The surface that this nanobody covered on a bacterial glutaredoxin centred on a helix, flanked by strand residues and loops. Acidic side chains lay around a patch of threonine, phenylalanine and aliphatic residues. All structures and outcomes described here were computed, and none was confirmed by experiment.

Target sequence: MSDTLELYYMPTCPFCRRVLNYMEVHNIDIPRHDITSEPTARTTLEEQGGKMQVPCLFINGKPLFESDDIITFLETAFHVNDEGDQSIQDVVQTEAGD

Starting nanobody sequence: ELQLVESGGGLVQAGGSLTVSCAASGFTDGVKYAGWSRQAPGKERELVAGIFPSGFLLYADTVKGRFTISRDNAKNTLYLQMNSLKPEDTAMYYCARRVLVDEIRGIDRWYWGQGTQVTVSG

Co-folded model of the target and the binder:
């Protein structure tokens, strides 16, 4: 897969933390841009994403909003349920307590 | 239980076109994602195209501009129109859905079809 992926987020946003935790648990390494600390990240999100909403995953330059949709994309794109198992698996949740 | 059945695969010459379909039976509420993946022999399954609840349409870079995903909600059917086909598009094509099955607990499940073979010669 040759898709380009870039995640825009805020550390204090609970929805962003869901996506980041999902990536950590499943060893997904995507370039990440903190809109509260990176000088141009906020401007890029607003101009290319069309709104100041996080989390936002840019997929080949197109913005995907909503943490649930982002996690859905990550699960199928990175084959989270493919390790040694060919059967259909239950939905993977990224927050503790699910 | 939701079941997905792909159809429309076959043998086609390079440069040709083909449409594959995915009919769903069973419950259809709570769909969080519908899309197509493919797997060629000896390769990992890869995402091809998808539709998200927001209306966001996803295409893998390798098929962008050649493939079009669409759905007919009245027929509960997902389509993938494939144009300008290349030998490297040869694969088993699987449709998939992610469905919210327990709204109170927020539990989603993946459902996959058994696949339809697309073979591009030449």
């Amino acid at each position: 897969m040759s898709d380009t992926l870039e995640l825009y987020y805020m550390p204090t946003c609970p929805f962003c933390r869901r996506v980041l935790n999902y990536m950590e648990v499943h060893n997904i390494d995507i370039p990440r841009h903190d809109i509260t600390s990176e000088p141009t990240a906020r401007t890029t999100l607003e101009e290319q994403g069309g709104k100041m909403q996080v989390p936002c995953l840019f997929i080949n330059g197109k913005p995907l909003f909503e943490s649930d949709d982002i996690i859905t994309f990550l699960e199928t794109a990175f084959h989270v349920n493919d390790e040694g198992d060919q059967s259909i698996q239950d939905v993977v949740q990224t927050e503790a307590g699910d | 239980e939701l079941q997905l059945v792909e159809s429309g695969g076959g043998l086609v010459q390079a440069g040709g076109s083909l449409t594959v379909s995915c009919a769903a039976s069973g419950f259809t509420d709570g769909v969080k994602y519908a899309g197509w993946s493919r797997q060629a022999p000896g390769k990992e399954r890869e995402l091809v195209a998808g539709i998200f609840p927001s209306g966001f349409l996803l295409y893998a870079d390798t098929v962008k501009g050649r493939f079009t995903i669409s759905r007919d909600n009245a027929k509960n059917t997902l389509y993938l129109q494939m144009n300008s086909l290349k030998p490297e598009d040869t694969a088993m094509y699987y449709c998939a859905r992610r469905v919210l099955v327990d709204e109170i607990r927020g539990i989603d499940r993946w459902y996959w079809g058994q696949g339809t073979q697309v073979t591009v010669s030449g």

Residues are numbered sequentially along each chain, without an antibody numbering scheme. At the start, the binder's CDR1 and CDR3 met at Thr72 of the target helix, CDR2 reached from that helix to the target's Ile59 and Lys62 to Leu64, and the framework touched the target's Phe73, Thr76 and His79. Each variant was made from, and compared with, the best design so far, called the parent.

## G106R in CDR3

The substitution G106R replaced a binder glycine that had no persistent contact with the target. The predicted association seemed to hold, and the parent was kept. The arginine found no steady partner either, although binder Asp61 came to rest against target Asn60.

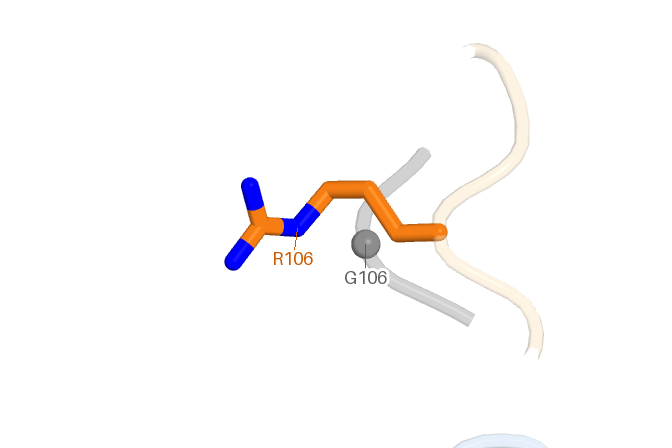
G106R is shown with the old residue in gray and the new in orange; target residues, blue in the close-ups, were too distant to be drawn here. Each close-up shows one of several predicted models, with close polar atoms joined by dashes; the text follows the consensus of the predictions, so the two can differ.

## K32N in CDR1

K32N changed a binder lysine that only grazed the target's Asp68 and Asp69. According to the model, it likely diminished binding. The variant could not be placed reliably, but the lysine's positive charge may have complemented this acidic stretch even without close contact.

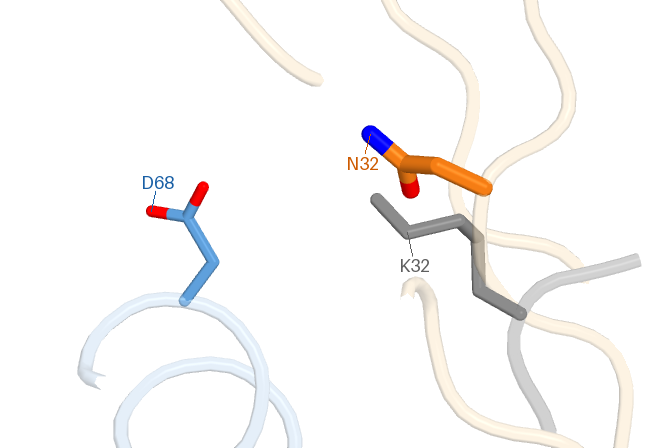
K32N is shown beside target Asp68.

## D108M in CDR3

Binder Asp108, changed in D108M, lightly touched the target's Val91 and Gln93. Compared with the parent, the variant gave far looser predicted binding. No dependable pose emerged, and the aspartate's faint contacts did not explain so large a loss.

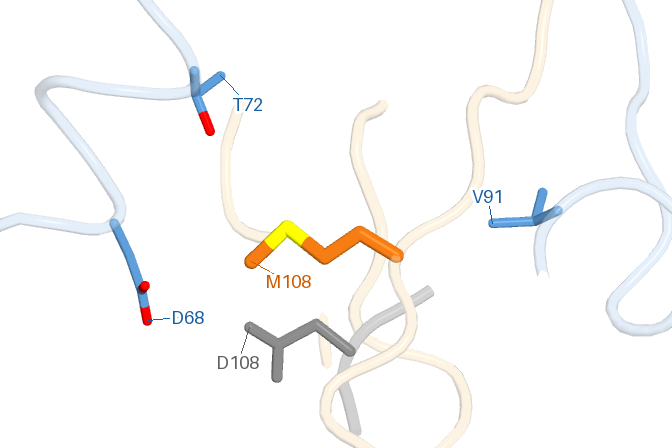
D108M is shown with target Asp68, Thr72 and Val91.

## R98K in CDR3

R98K replaced a binder arginine that lay against target Thr72, hydrogen-bonded to it and formed a salt bridge with target Glu75. With lysine, the modelled association seemed to improve, and this variant became the parent.

Lys98 kept the same interactions, while binder Trp112 gained contact with target Asn81. The smaller cation may have fitted more easily beside the helix while preserving the charge pair.

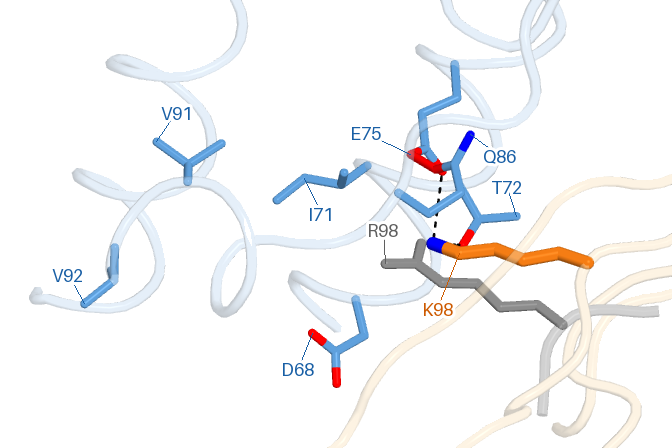
R98K is shown among target residues including Asp68, Thr72, Glu75 and Gln86.

## S54R in CDR2

S54R altered a binder serine in marginal contact with target Asp69. The calculation suggested no real effect on binding, so serine was retained. The arginine merely brushed target Glu66, and a nearby acid apparently offered little without a formed salt bridge.

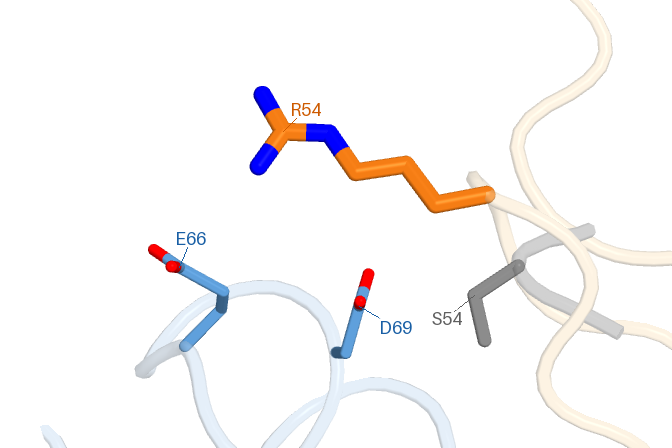
S54R is shown with target Glu66 and Asp69.

## W110S in CDR3

Binder Trp110 lay across the target's Thr72, Glu75, Thr76 and Asn81 and hydrogen-bonded to Glu75. Relative to the parent, W110S produced far looser computed binding. The variant's position on the target was uncertain. An indole ring supplies both a broad packing face and a hydrogen bond donor, and serine was probably much too small to replace it.

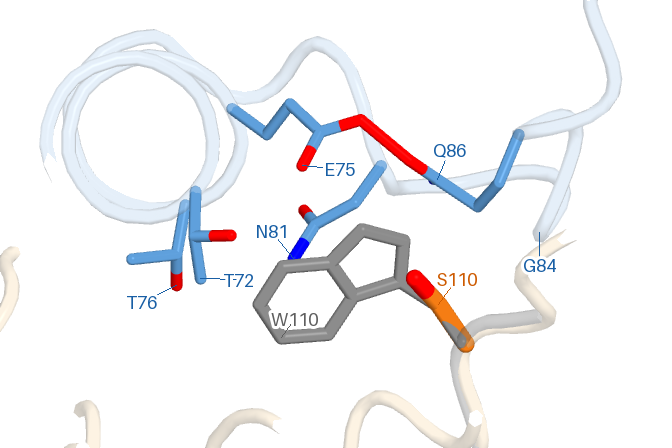
W110S, laid onto the parent's pose, is shown with target residues including Thr72, Glu75, Thr76 and Asn81.

## D108V in CDR3

In the parent carrying Lys98, binder Asp108 made no lasting target contact. With D108V, the predicted association appeared unchanged, and aspartate stayed. Valine likewise made no steady contact. The acid therefore seemed dispensable here, and the earlier loss may have reflected methionine itself or the different parent.

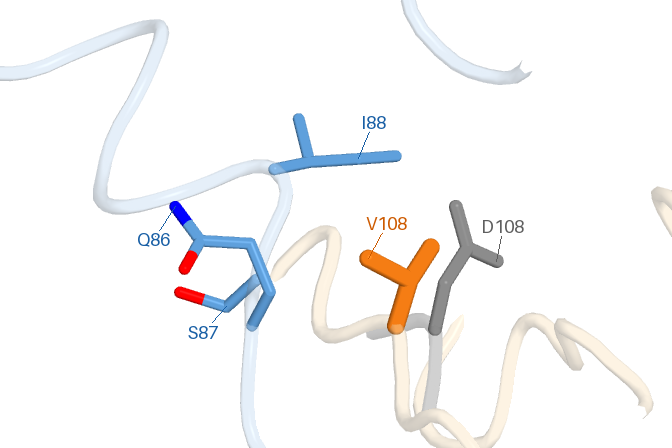
D108V is shown with target Gln86, Ser87 and Ile88.

## R105S in CDR3

R105S removed a binder arginine with no regular partner on the target. Judging from the model, it likely left binding as it was, and it was not carried forward. Serine was similarly unengaged. The salt bridge between binder Arg45 and target Asp82 disappeared, which suggested that this pair contributed little.

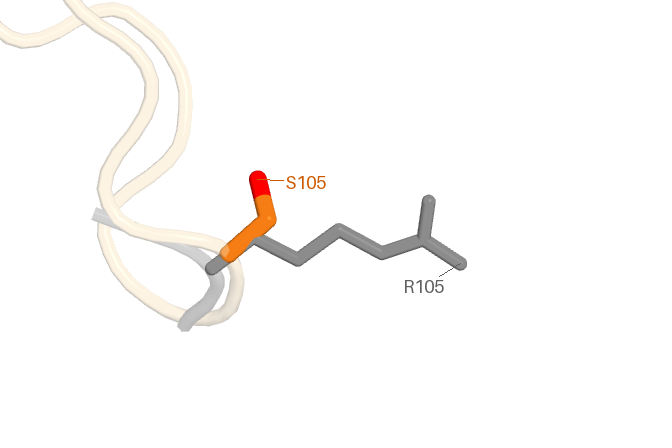
R105S is shown with the parent laid onto the variant's pose and no target residue near enough to draw.

## K98N in CDR3

K98N replaced the binder lysine that engaged target Thr72 and paired with target Glu75. Against the parent, it produced much weaker predicted binding. No trustworthy pose was obtained. Asparagine is short and neutral, so it presumably lacked the reach and charge that both lysine and arginine had offered the glutamate.

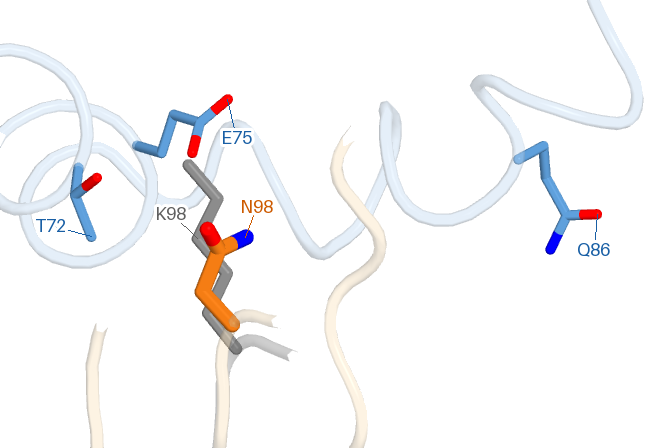
K98N is shown with target Thr72, Glu75 and Gln86.

## L58Y in CDR2

Binder Leu58 rested against the target's Ile59 and Phe73. With L58Y, the computed association seemed to strengthen, and tyrosine joined Lys98 in the parent.

Tyr58 kept those contacts and also reached target Asp3, touching it and forming a hydrogen bond. The binder shifted, and its Phe52 left target Leu64. The ring probably preserved the nonpolar packing while carrying a hydroxyl out to the acidic loop residue.

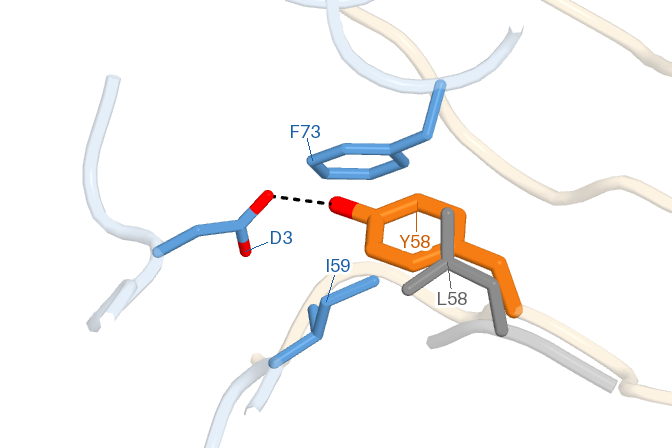
L58Y is shown with target Asp3, Ile59 and Phe73.

## F52E in CDR2

F52E exchanged the binder ring that covered Asp69, Thr72 and Phe73 of the target helix. From what the model said, it likely weakened binding greatly.

Glutamate still touched Asp69 and Phe73 but lost Thr72. In a shifted pose, binder Pro53 met target Thr72 and binder Ser54 gained a backbone hydrogen bond with target Asp69, while the binder's Phe56 and Lys98 lost some packing. A carboxylate probably suited neither the nonpolar patch nor the neighbouring acid.

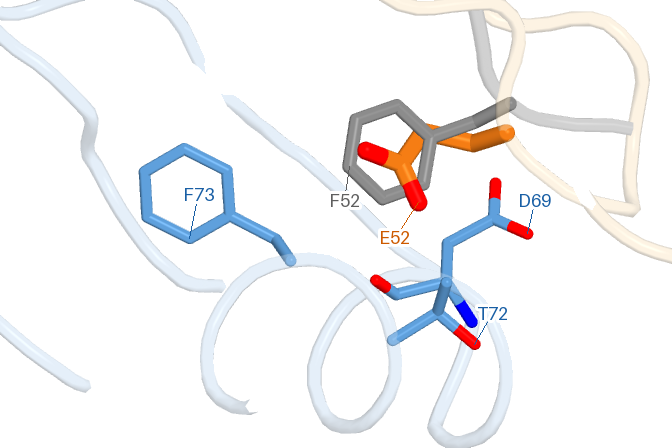
F52E is shown with target Asp69, Thr72 and Phe73.

## Y33H in CDR1

Binder Tyr33 leaned on target Thr72. Compared with the parent, Y33H yielded looser modelled binding. Histidine still touched the threonine, but the pose moved, bringing binder Glu44 against target His79. The smaller, more polar ring may have covered the helix less well.

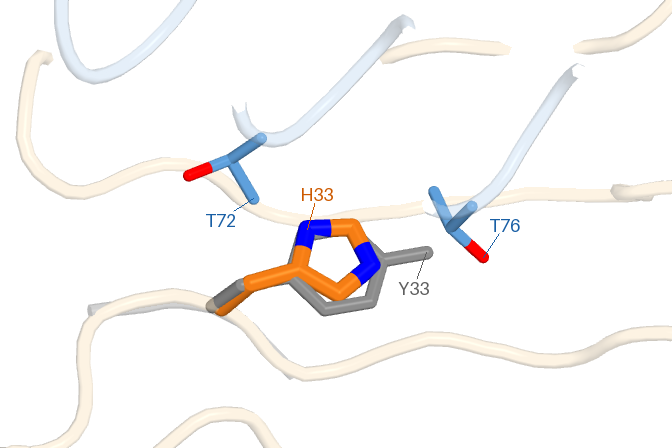
Y33H is shown with target Thr72 and Thr76.

## Y33A in CDR1

Y33A replaced the same binder tyrosine at target Thr72. With alanine, the predicted association seemed to deteriorate sharply. The methyl group scarcely reached the threonine, and packing was lost between binder Trp110 and target Thr76, and between binder Asp61 and target Asn60. The order of tyrosine, histidine and alanine suggested that this position needed aromatic bulk.

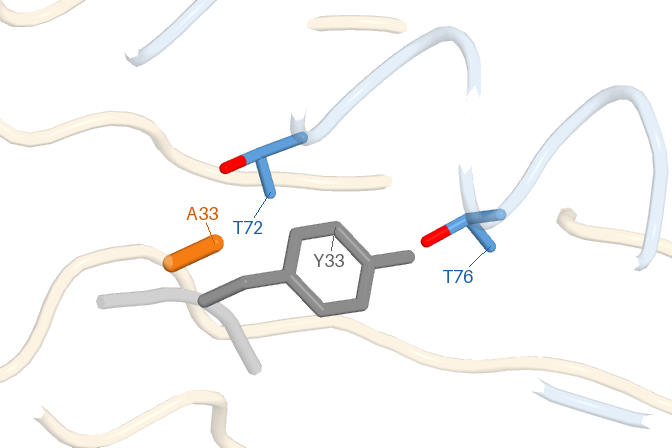
Y33A is shown with target Thr72 and Thr76.

## F52R in CDR2

F52R put arginine where the binder's phenylalanine met target Asp69, Thr72 and Phe73. The model indicated that binding likely fell steeply. It gave no reliable arrangement for the complex. Since side chains of either charge fared badly, the loss of the nonpolar ring was a likelier common cause than repulsion from Asp69.

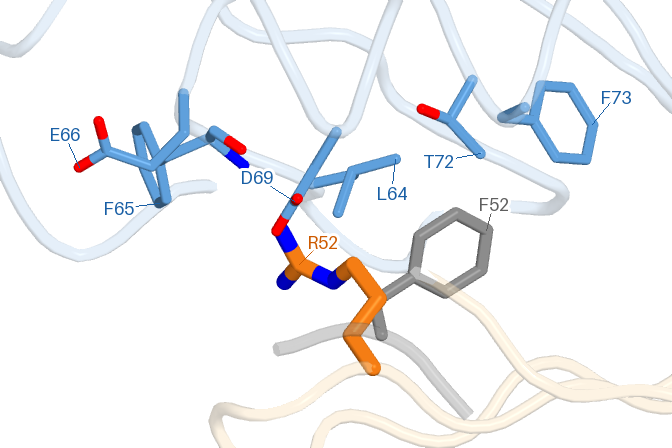
F52R, laid onto the parent's pose, is shown with target residues including Leu64, Asp69, Thr72 and Phe73.

## P53N in CDR2

Binder Pro53 made only glancing contact with target Asp69. Set against the parent, P53N produced tighter predicted binding, and it was carried forward with Lys98 and Tyr58.

The pose shifted, and the binder's Asn53 and Ser54 both formed backbone hydrogen bonds with Asp69, while binder Asp61 lost a hydrogen bond to target Asn60. Proline restricts the main chain and lacks an amide hydrogen, so the gain may have owed more to its removal than to the asparagine side chain.

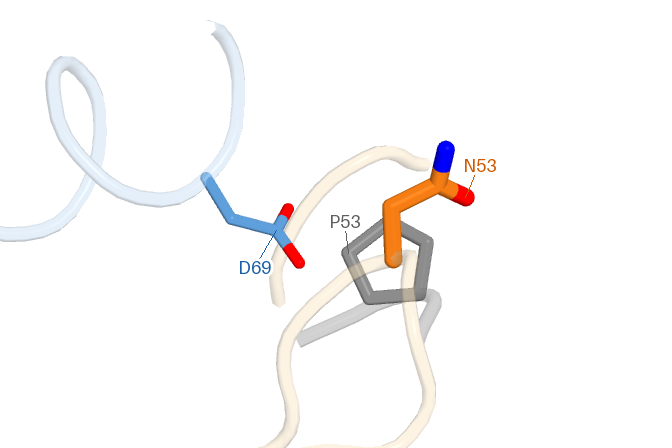
P53N is shown with target Asp69.

## Y58R in CDR2

Binder Tyr58 contacted the target's Asp3, Ile59 and Phe73 and hydrogen-bonded to Asp3. With Y58R, the modelled association seemed to weaken greatly.

Arginine formed a salt bridge with Asp3, hydrogen-bonded to target Thr76 and still touched Phe73, but it gave up Ile59. Binder Tyr33 gained contact with Thr76, binder Leu47 lost Phe73, and binder Asp61 came close to the like-charged Asp3. The new polar bonds apparently could not offset the poorer hydrophobic packing and possible repulsion.

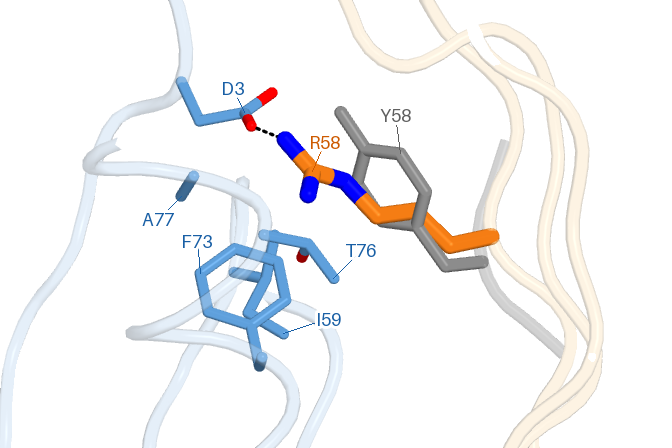
Y58R is shown with target Asp3, Ile59, Phe73, Thr76 and Ala77.

## I107Y in CDR3

I107Y changed a binder isoleucine that had no sustained contact with the target. By the model's account, it likely made no difference to binding, and the parent stood. Tyrosine also found no stable partner, so its extra surface presumably went unused.

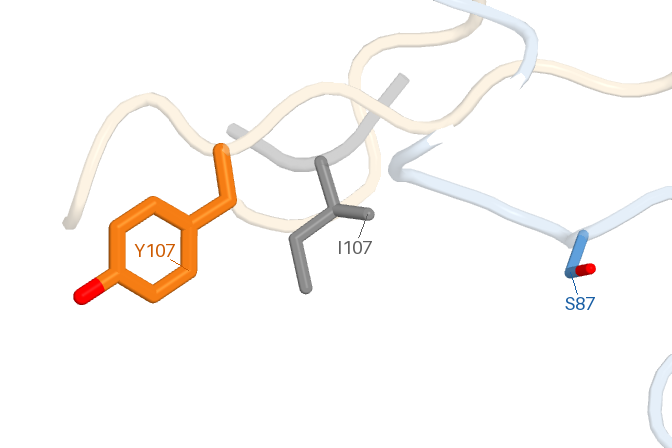
I107Y is shown with target Ser87.

## K98Y in CDR3

K98Y replaced the binder lysine that hydrogen-bonded to target Thr72 and formed a salt bridge with target Glu75. In comparison with the parent, it gave far looser computed binding.

Tyrosine lay against both residues and hydrogen-bonded to Glu75, but the salt bridge and the bond to Thr72 were gone. The pose shifted, and binder Trp110 lost its packing on Thr72. As with asparagine, the missing positive charge was a probable cause.

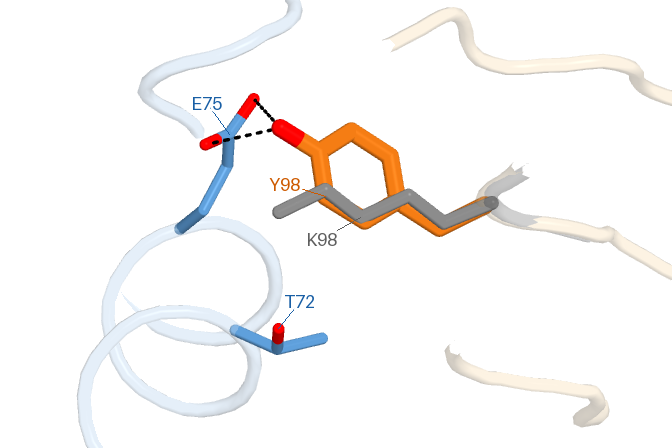
K98Y is shown with target Thr72 and Glu75, with the parent laid onto the variant's pose.

## The resulting design

The best design combined R98K, L58Y and P53N. It ranked far above the starting nanobody in predicted binding, and its interface was modelled with confidence.

Final sequence: ELQLVESGGGLVQAGGSLTVSCAASGFTDGVKYAGWSRQAPGKERELVAGIFNSGFLYYADTVKGRFTISRDNAKNTLYLQMNSLKPEDTAMYYCARKVLVDEIRGIDRWYWGQGTQVTVSG

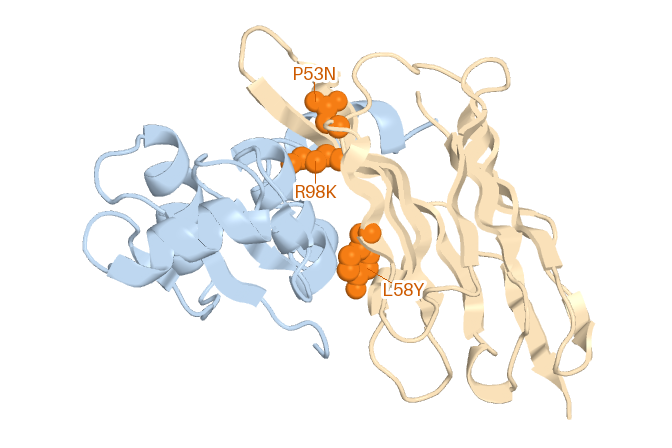
The final complex is shown with the target in pale blue, the binder in pale orange and the side chains changed by P53N, L58Y and R98K as orange spheres.

The predictions favored a binder that covered the target helix around Thr72 and Phe73 with large aromatic side chains, here Tyr33, Phe52 and Trp110. At binder position 58 they preferred tyrosine, which joined packing on target Ile59 and Phe73 to a hydrogen bond with target Asp3. The binder's Arg45, Leu47, Phe56 and Leu57 completed the interface but were never varied.

The acids on the helix appeared to want different partners. Target Glu75 was best served by a cation at binder position 98, with lysine ahead of arginine, whereas target Asp69 took backbone hydrogen bonds from a CDR2 with asparagine in place of proline at position 53. The substitutions tried at binder positions 54 and 105 to 108 brought no predicted gain.

The predictions argued against shrinking the binder's rings at 33 and 110, placing a charge at 52 or arginine at 58, removing the positive charge at 32 or 98, and introducing methionine at 108. Although this surface was acidic, none of the added arginines improved predicted binding, and those that displaced an aromatic ring were very costly.